The target is a PDZ domain-containing protein from Blastopirellula marina.

Target sequence: MTSWDLSRQVFGGMRLKDLEPQQRKDLGLSDDQLGLAVRHVGKYGDHAVAQKAGVQVGDVITSIAGIEDNVNESNLLARLANETKRGQEVEVTLLRNGKTQRTNFRLQ

Starting minibinder sequence: SQEELDAVRSLIYDLLLILDEKGDTPSQQNLYRDLKEVVEVIEELSLEQLVELIRRIASAEEIISLLEEIAKVSDPEMRAFVEEVIRRVREAAQ

Structure prediction before any mutation:
């Protein structure tokens, strides 16, 4: 199963990237805290779930489904694939314009 | 540049979305599959390497057709970028 398919299943169709160390510092993120930038958000079908929940490119994900550790996208996808179920509602916490936002969406 | 590389990576994701929705020929289905594999290594590729890999798996005509679909649903800034990519693909095919 590819990371593209996993993104549809456990990320609501968003794709994430690492932040540079200076970006983490500027955002006030500790070294052990999750901080992945949204690089792409799907626009339709089963890939649009995060978009419909209000996630935007440039948001920084700091928590998803209770996971808050500093891991990269690949490890986060793998953990969610192992720790969640189809149809599960997951909560997402993100930073946008220096402010914390919370949303949720249902996994595929 | 890193900014250009990020933009091209985002464009690869948009190609996948278009193919998922509208890709109904065997060639388009093969490209969808191949692009999913490109995504698995996309973080390890330089811009030059990514462009060369795409050129190996899709014809200029296929890429231009998909880029035109993306441009139709893009905001003006993204559309301008996509139109520049189309121009470069056409030029390289000559």
């Amino acid at each position: 199963m590819t990371s593209w398919d996993l993104s549809r299943q456990v990320f609501g169709g968003m794709r994430l990237k690492d932040l540079e160390p200076q970006q983490r510092k500027d955002l006030g993120l500790s070294d052990d805290q999750l901080g992945l930038a949204v690089r792409h958000v799907g626009k339709y079908g089963d890939h649009a779930v995060a978009q419909k929940a209000g996630v935007q490119v440039g948001d920084v994900i700091t928590s998803i489904a209770g996971i808050e550790d500093n891991v990269n996208e690949s490890n986060l996808l793998a953990r969610l694939a192992n720790e969640t179920k189809r149809g599960q509602e997951v909560e997402v916490t993100l930073l946008r314009n220096g402010k914390t936002q919370r949303t949720n969406f249902r996994l595929q | 540049s890193q900014e250009e590389l990020d933009a091209v990576r985002s464009l690869i994701y948009d190609l996948l979305l278009i193919l998922d929705e509208k890709g109904d020929t065997p060639s388009q289905q093969n490209l969808y599959r191949d692009l999913k594999e490109v995504v698995e290594v996309i973080e390890e590729l330089s811009l030059e390497q990514l462009v060369e890999l795409i050129r190996r798996i899709a014809s200029a005509e296929e890429i231009i057709s998909l880029l035109e679909e993306i441009a139709k649903v893009s905001d003006p800034e993204m559309r301008a970028f996509v139109e520049e990519v189309i121009r470069r693909v056409r030029e390289a095919a000559q």

All structures and binding effects described here were computed, and none were measured.

The first design changed K to Y at position 36, in the binder's second helix, and was a far poorer predicted binder than the start. K36 had rested against target W4 and formed a salt bridge with target D5. With tyrosine there, no reliable binding arrangement emerged, perhaps because its neutral ring could not replace the charge pairing.

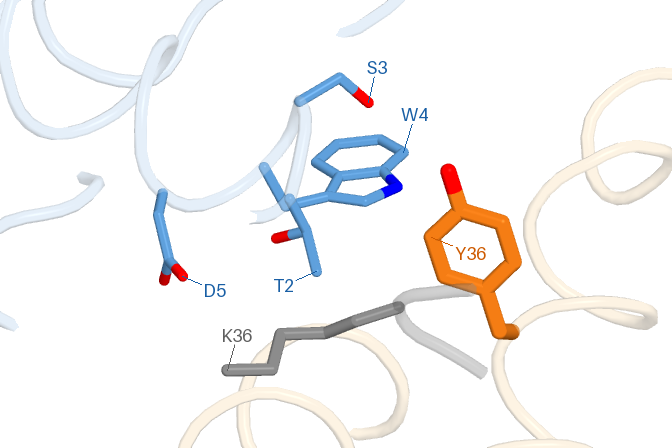
K to Y at position 36 near target W4 and D5, with the old side chain in gray, the new one in orange and target residues in blue. Only one of the repeated predictions is pictured each time, with dashes for its possible hydrogen bonds; a bond that most other predictions lack is treated as absent in the text.

Changing R to I at position 9, in the first helix, made predicted affinity far lower than that of the start. R9 had sat near target R39, so removing a positive charge might have relieved repulsion, yet the binder's placement became uncertain. The contacts did not explain this loss.

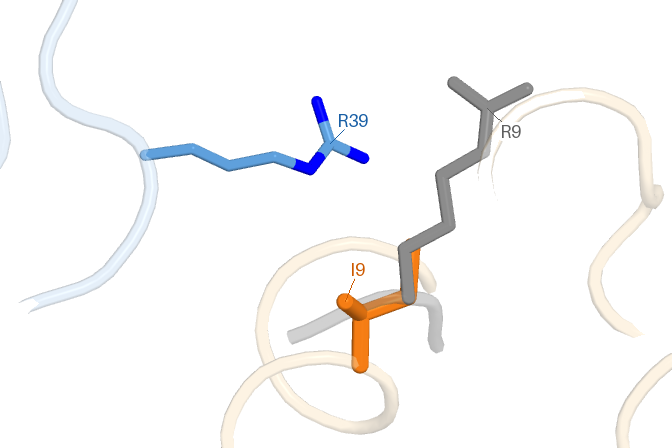
R to I at position 9, beside target R39.

A substitution of D to E at position 34 left predicted affinity about the same. Neither acid made lasting contact with the target from this spot on the second helix, and the starting design remained the running best.

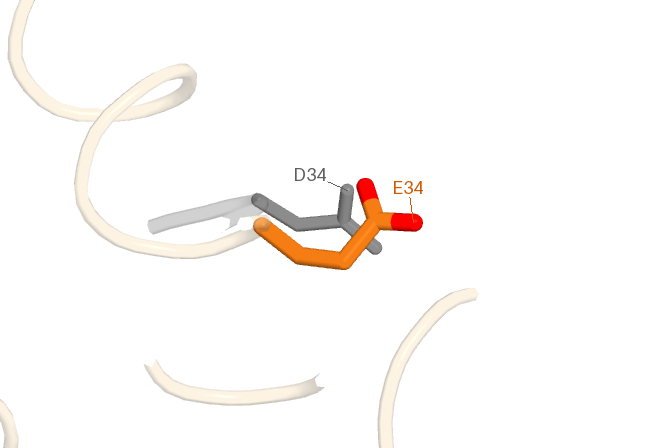
D to E at position 34, with no target residue close enough to be drawn.

The change of L to K at position 17 was predicted to weaken binding greatly. From the first helix, L17 had nestled among target W4, H40, G42, Y44 and H47. The lysine variant could not be placed reliably, probably because burying a charge in this largely aromatic patch was costly.

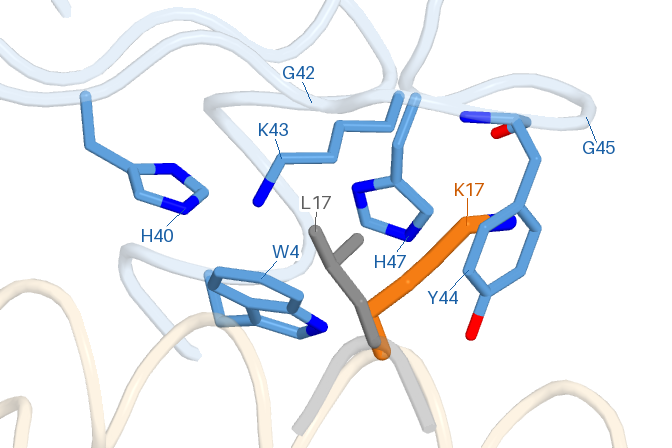
L to K at position 17, overlaid on the earlier pose among target W4, H40, Y44 and H47.

Two substitutions in the first helix, R to K at position 9 and D to Y at position 14, together gave a much poorer predicted binder. Lysine kept the positive charge that had been near target R39, while a bulky ring replaced the aspartate that had hydrogen bonded to target H40. Losing that bond may have mattered, but the modelled complex was uncertain and neither substitution was tested alone.

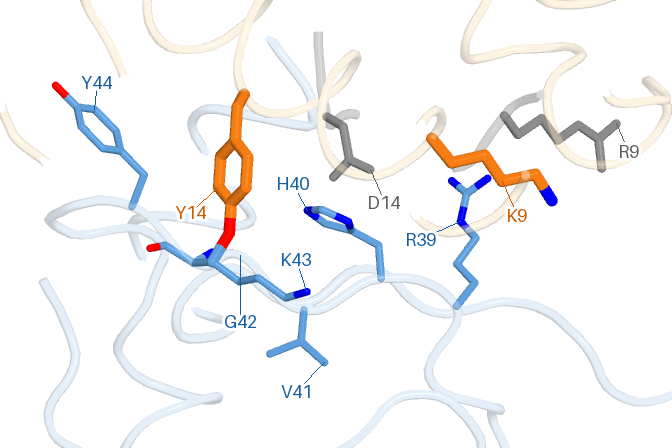
R to K at position 9 and D to Y at position 14, along the target stretch from R39 to Y44.

Pairing D to E at position 6 with E to D at position 84 produced a better predicted binder. In the first helix, D6 had formed a salt bridge with target K17, whereas the longer E6 paired with target R39. Position 84, in the fifth helix, had no persistent target contact before or after. The reach of glutamate is a plausible explanation, although the two effects were not separated. Both substitutions were carried forward in the new running best.

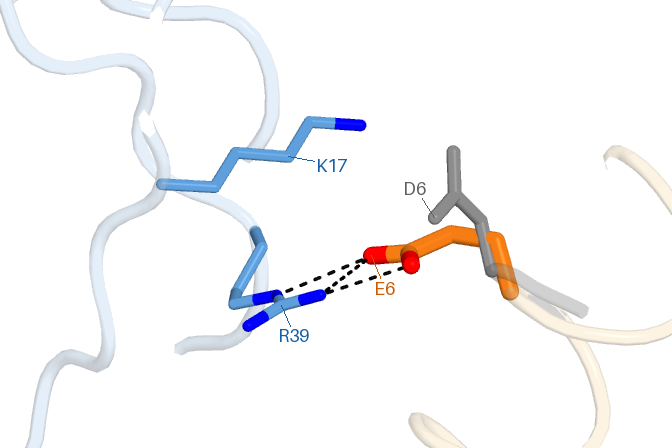
D to E at position 6, with target K17 and R39.

The next design combined Y to T at position 13 with K to H at position 36, and its predicted affinity was far lower than that of the running best. Y13, in the first helix, had lain against target W4, R15, R39 and H40, while K36 had touched target T2 and W4 and paired with D5. Threonine is much smaller than tyrosine, and histidine is shorter than lisine's extended chain and mostly neutral. Either change could explain why no dependable complex emerged.

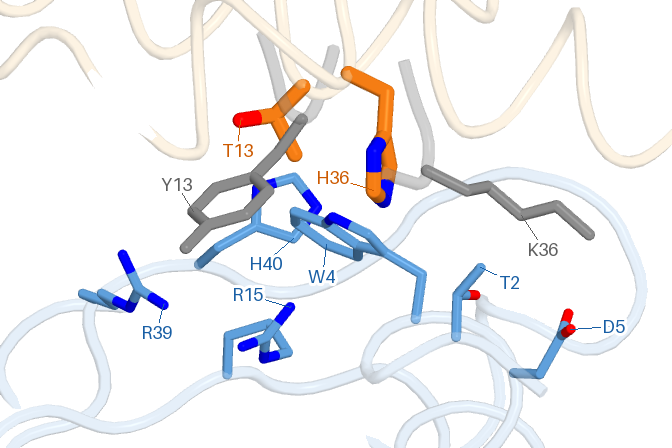
Y to T at position 13 and K to H at position 36, near target W4, D5, R15, R39 and H40.

A single substitution, Y to D at position 13, was expected to reduce affinity sharply. An acid might seem suited to target R15 and R39, but the variant had no well-defined position on the target. This suggested that the broad packing surface of tyrosine mattered more than a complementary charge.

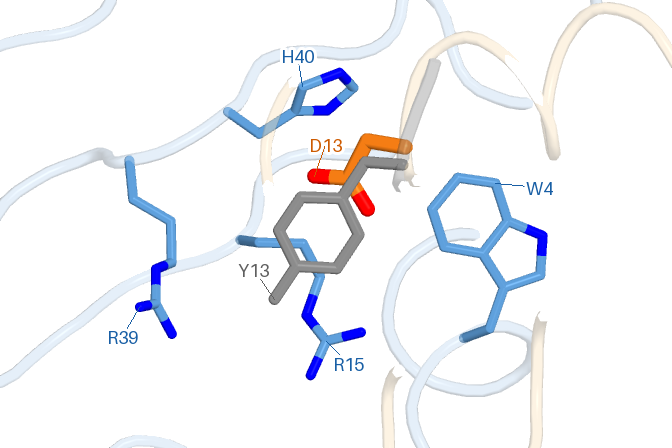
Y to D at position 13, overlaid on the earlier pose with target W4, R15, R39 and H40.

With E to W at position 43, in the second helix, predicted affinity was much lower. E43 had made a salt bridge with target R39. Tryptophan removed the negative charge and added bulk, either of which may have left the binding arrangement unresolved.

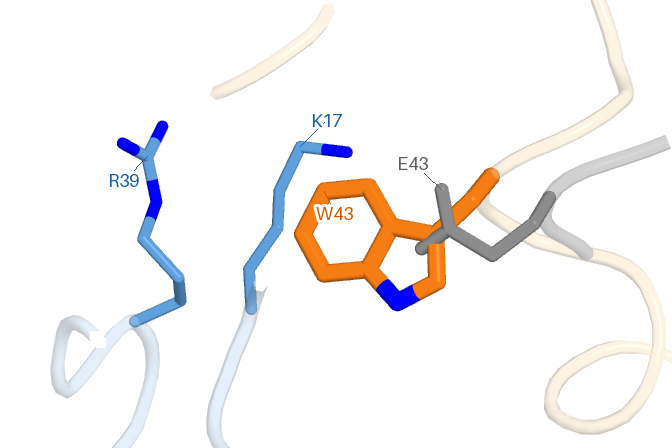
E to W at position 43, near target K17 and R39.

Changing E to P at position 43 gave a far poorer predicted binder than the running best, with no trustworthy placement. Proline can disrupt a helix, but like tryptophan it also gave up the salt bridge to target R39. That shared loss pointed to a need for the acid.

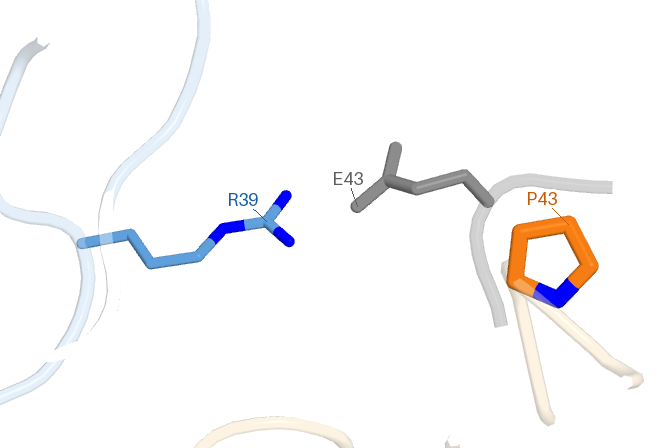
E to P at position 43, beside target R39.

Together, L to N at position 16 and E to Q at position 40 were predicted to weaken binding severely. L16, in the first helix, had leaned on target W4. E40, in the second, had lain against target T2 and S3 and hydrogen bonded to both the backbone and side chain of S3. Asparagine offers less hydrophobic surface, and glutamine is a weaker hydrogen bond acceptor than glutamate. The complex was too uncertain to show which loss mattered.

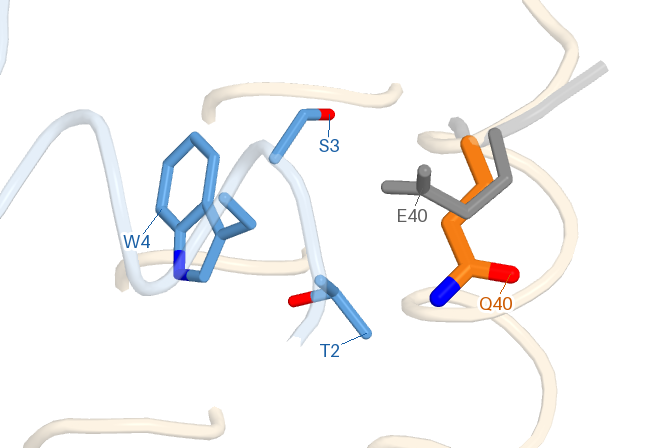
E to Q at position 40, overlaid on the earlier pose with target T2, S3 and W4.

A substitution of S to L at position 10, in the first helix, was expected to enhance affinity. Serine had only grazed target H40, whereas leucine settled against both R39 and H40. The larger, nonpolar side chain probably filled space that serine had left open. This design became the running best.

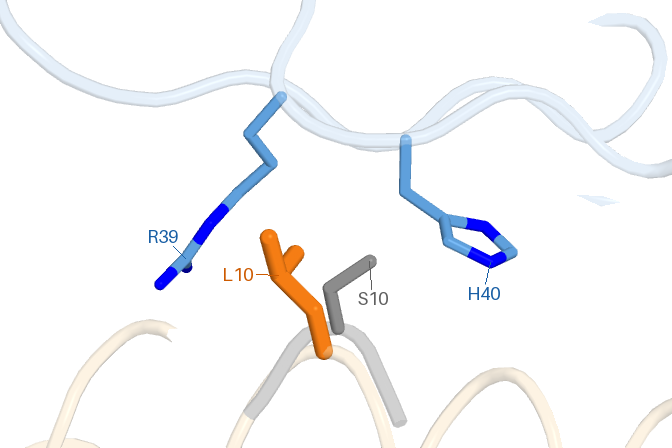
S to L at position 10, with target R39 and H40.

The design with K to N at position 36 had far lower predicted affinity, and its binding geometry was unclear. Asparagine lacks both the long chain that had rested on target T2 and W4 and the charge that had paired with target D5. Alongside the tyrosine and histidine designs, this suggested that a long, positive side chain suited the site.

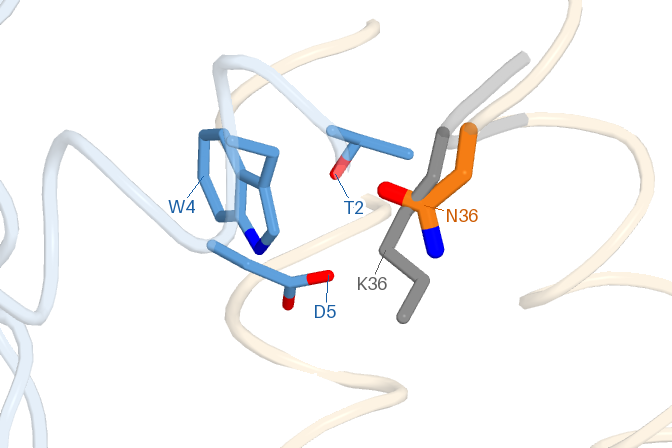
K to N at position 36, overlaid on the earlier pose with target T2, W4 and D5.

Changing F to H at position 81, in the fifth helix, was predicted to strengthen binding. Phenylalanine had made no sustained contact with the target. Histidine sat against target K43 and Y44 and hydrogen bonded to Y44, something its ring nitrogens allow.

Contacts appeared elsewhere too: binder D20 hydrogen bonded to target H47, binder Y32 pressed against target W4, and binder M78 met target Y44. The benefit may therefore have come from a broader interface as well as the new local bond. H81 joined the running best.

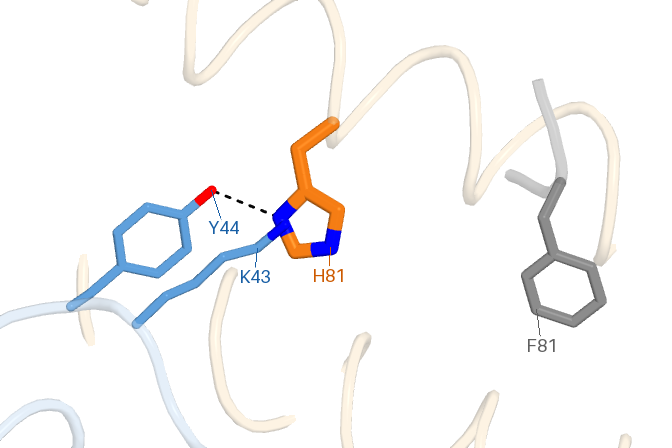
F to H at position 81 near target K43 and Y44, with the old binder overlaid on the new pose.

Combining R to A at position 9 with E to D at position 37 made a much poorer predicted binder, which could not be positioned with any certainty. R9 had been near target R39, and E37, in the second helix, had only brushed target T2. Those contacts offered little explanation. Every design that replaced R9 fared badly, hinting at a role for arginine, although only the isoleucine design isolated that position.

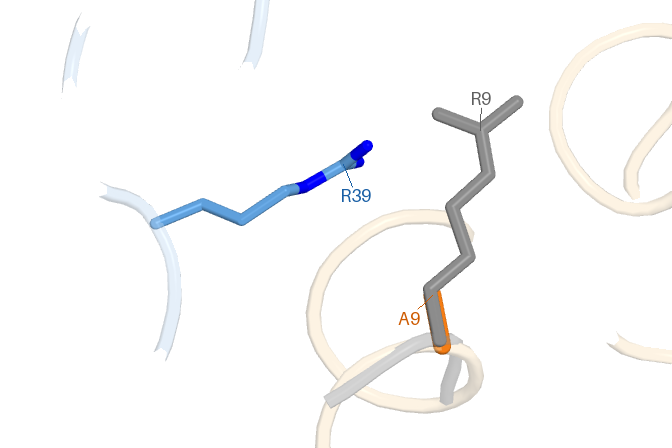
R to A at position 9, overlaid on the earlier pose beside target R39.

Predicted affinity was far lower after a change of L to H at position 16. Histidine still touched target W4, but the surrounding interface shifted. Binder L10, Y13 and L17 lost their packing against target R39, R15 and H40, respectively, and binder D20 came near the like charge of target D5. A new salt bridge from binder D14 to target K43 and contact between binder K22 and target Y44 apparently did not compensate. The polar ring may have altered how the first helix was seated.

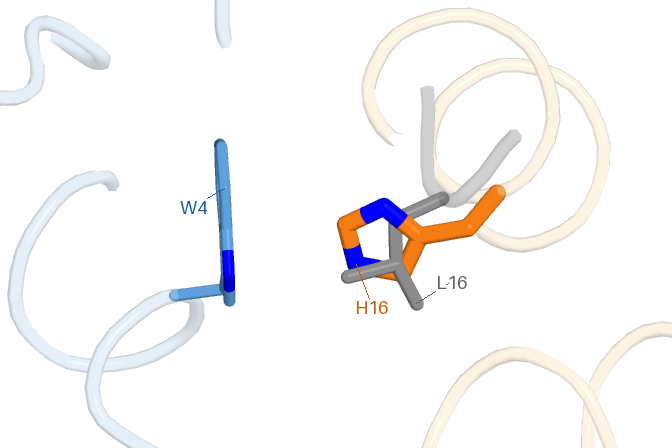
L to H at position 16, beside target W4.

The substitution of E to N at position 37 left predicted affinity essentially unchanged. Both side chains made only glancing contact with target T2, so the charge here seemed to matter little. The running best kept E37.

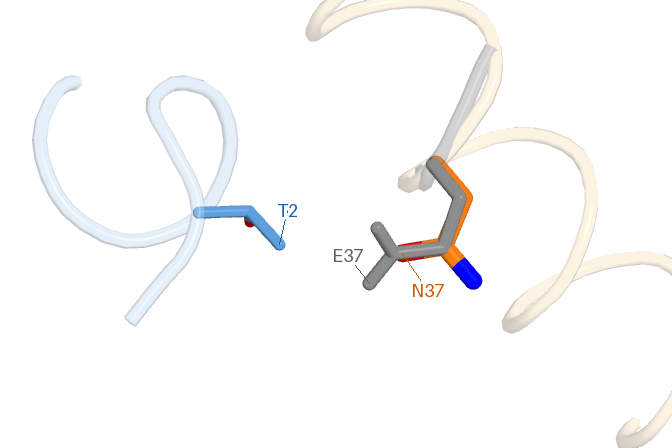
E to N at position 37, near target T2.

Changing E to Y at position 6 was expected to reduce affinity. In the running best, E6 by now formed salt bridges with both target K17 and R39. Tyrosine instead hydrogen bonded to target D46, and the binder adopted a different pose. The acid had probably helped to hold the first helix against the positive patch, and E6 was retained.

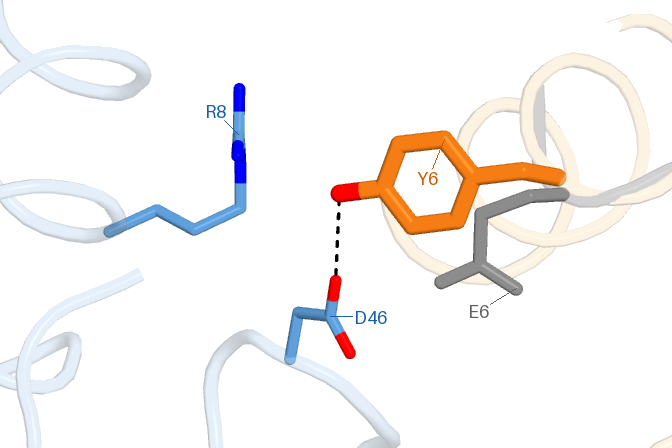
E to Y at position 6 near target R8 and D46, with the old binder overlaid on the new pose.

The best design overall carried D to E at position 6, S to L at position 10, F to H at position 81 and E to D at position 84. It was a far better predicted binder than the start, with a confidently modelled interface.

Final sequence: SQEELEAVRLLIYDLLLILDEKGDTPSQQNLYRDLKEVVEVIEELSLEQLVELIRRIASAEEIISLLEEIAKVSDPEMRAHVEDVIRRVREAAQ

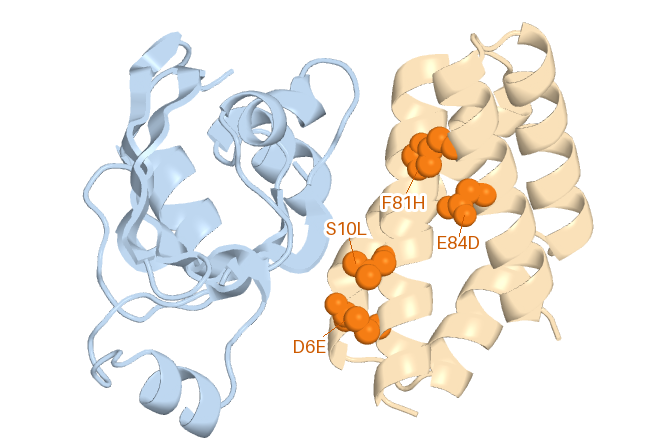
The whole final complex, with the target in pale blue, the binder in pale orange and side chains that differ from the start as orange spheres.

For this target, the predictions favored a nonpolar and aromatic face on the binder's first helix: leucine at 10 against target R39 and H40, tyrosine at 13 spanning target W4, R15, R39 and H40, and leucines at 16 and 17 around target W4. Beside that face, they favored matched charges, with binder glutamates at 6 and 43 facing the target's K17 and R39 patch, and lysine at 36 reaching target D5. Histidine at 81 extended the interface to target K43 and Y44. Binder D14 and E40 supplied hydrogen bonds to target H40 and S3, respectively, and appeared worth keeping, though neither was changed alone.

The predictions disfavored polar or charged replacements for the leucines at 16 and 17, a small side chain at 13, and loss of the charges at 6, 36 or 43. They also favored leaving binder R9 in place, despite the like charge nearby on the target.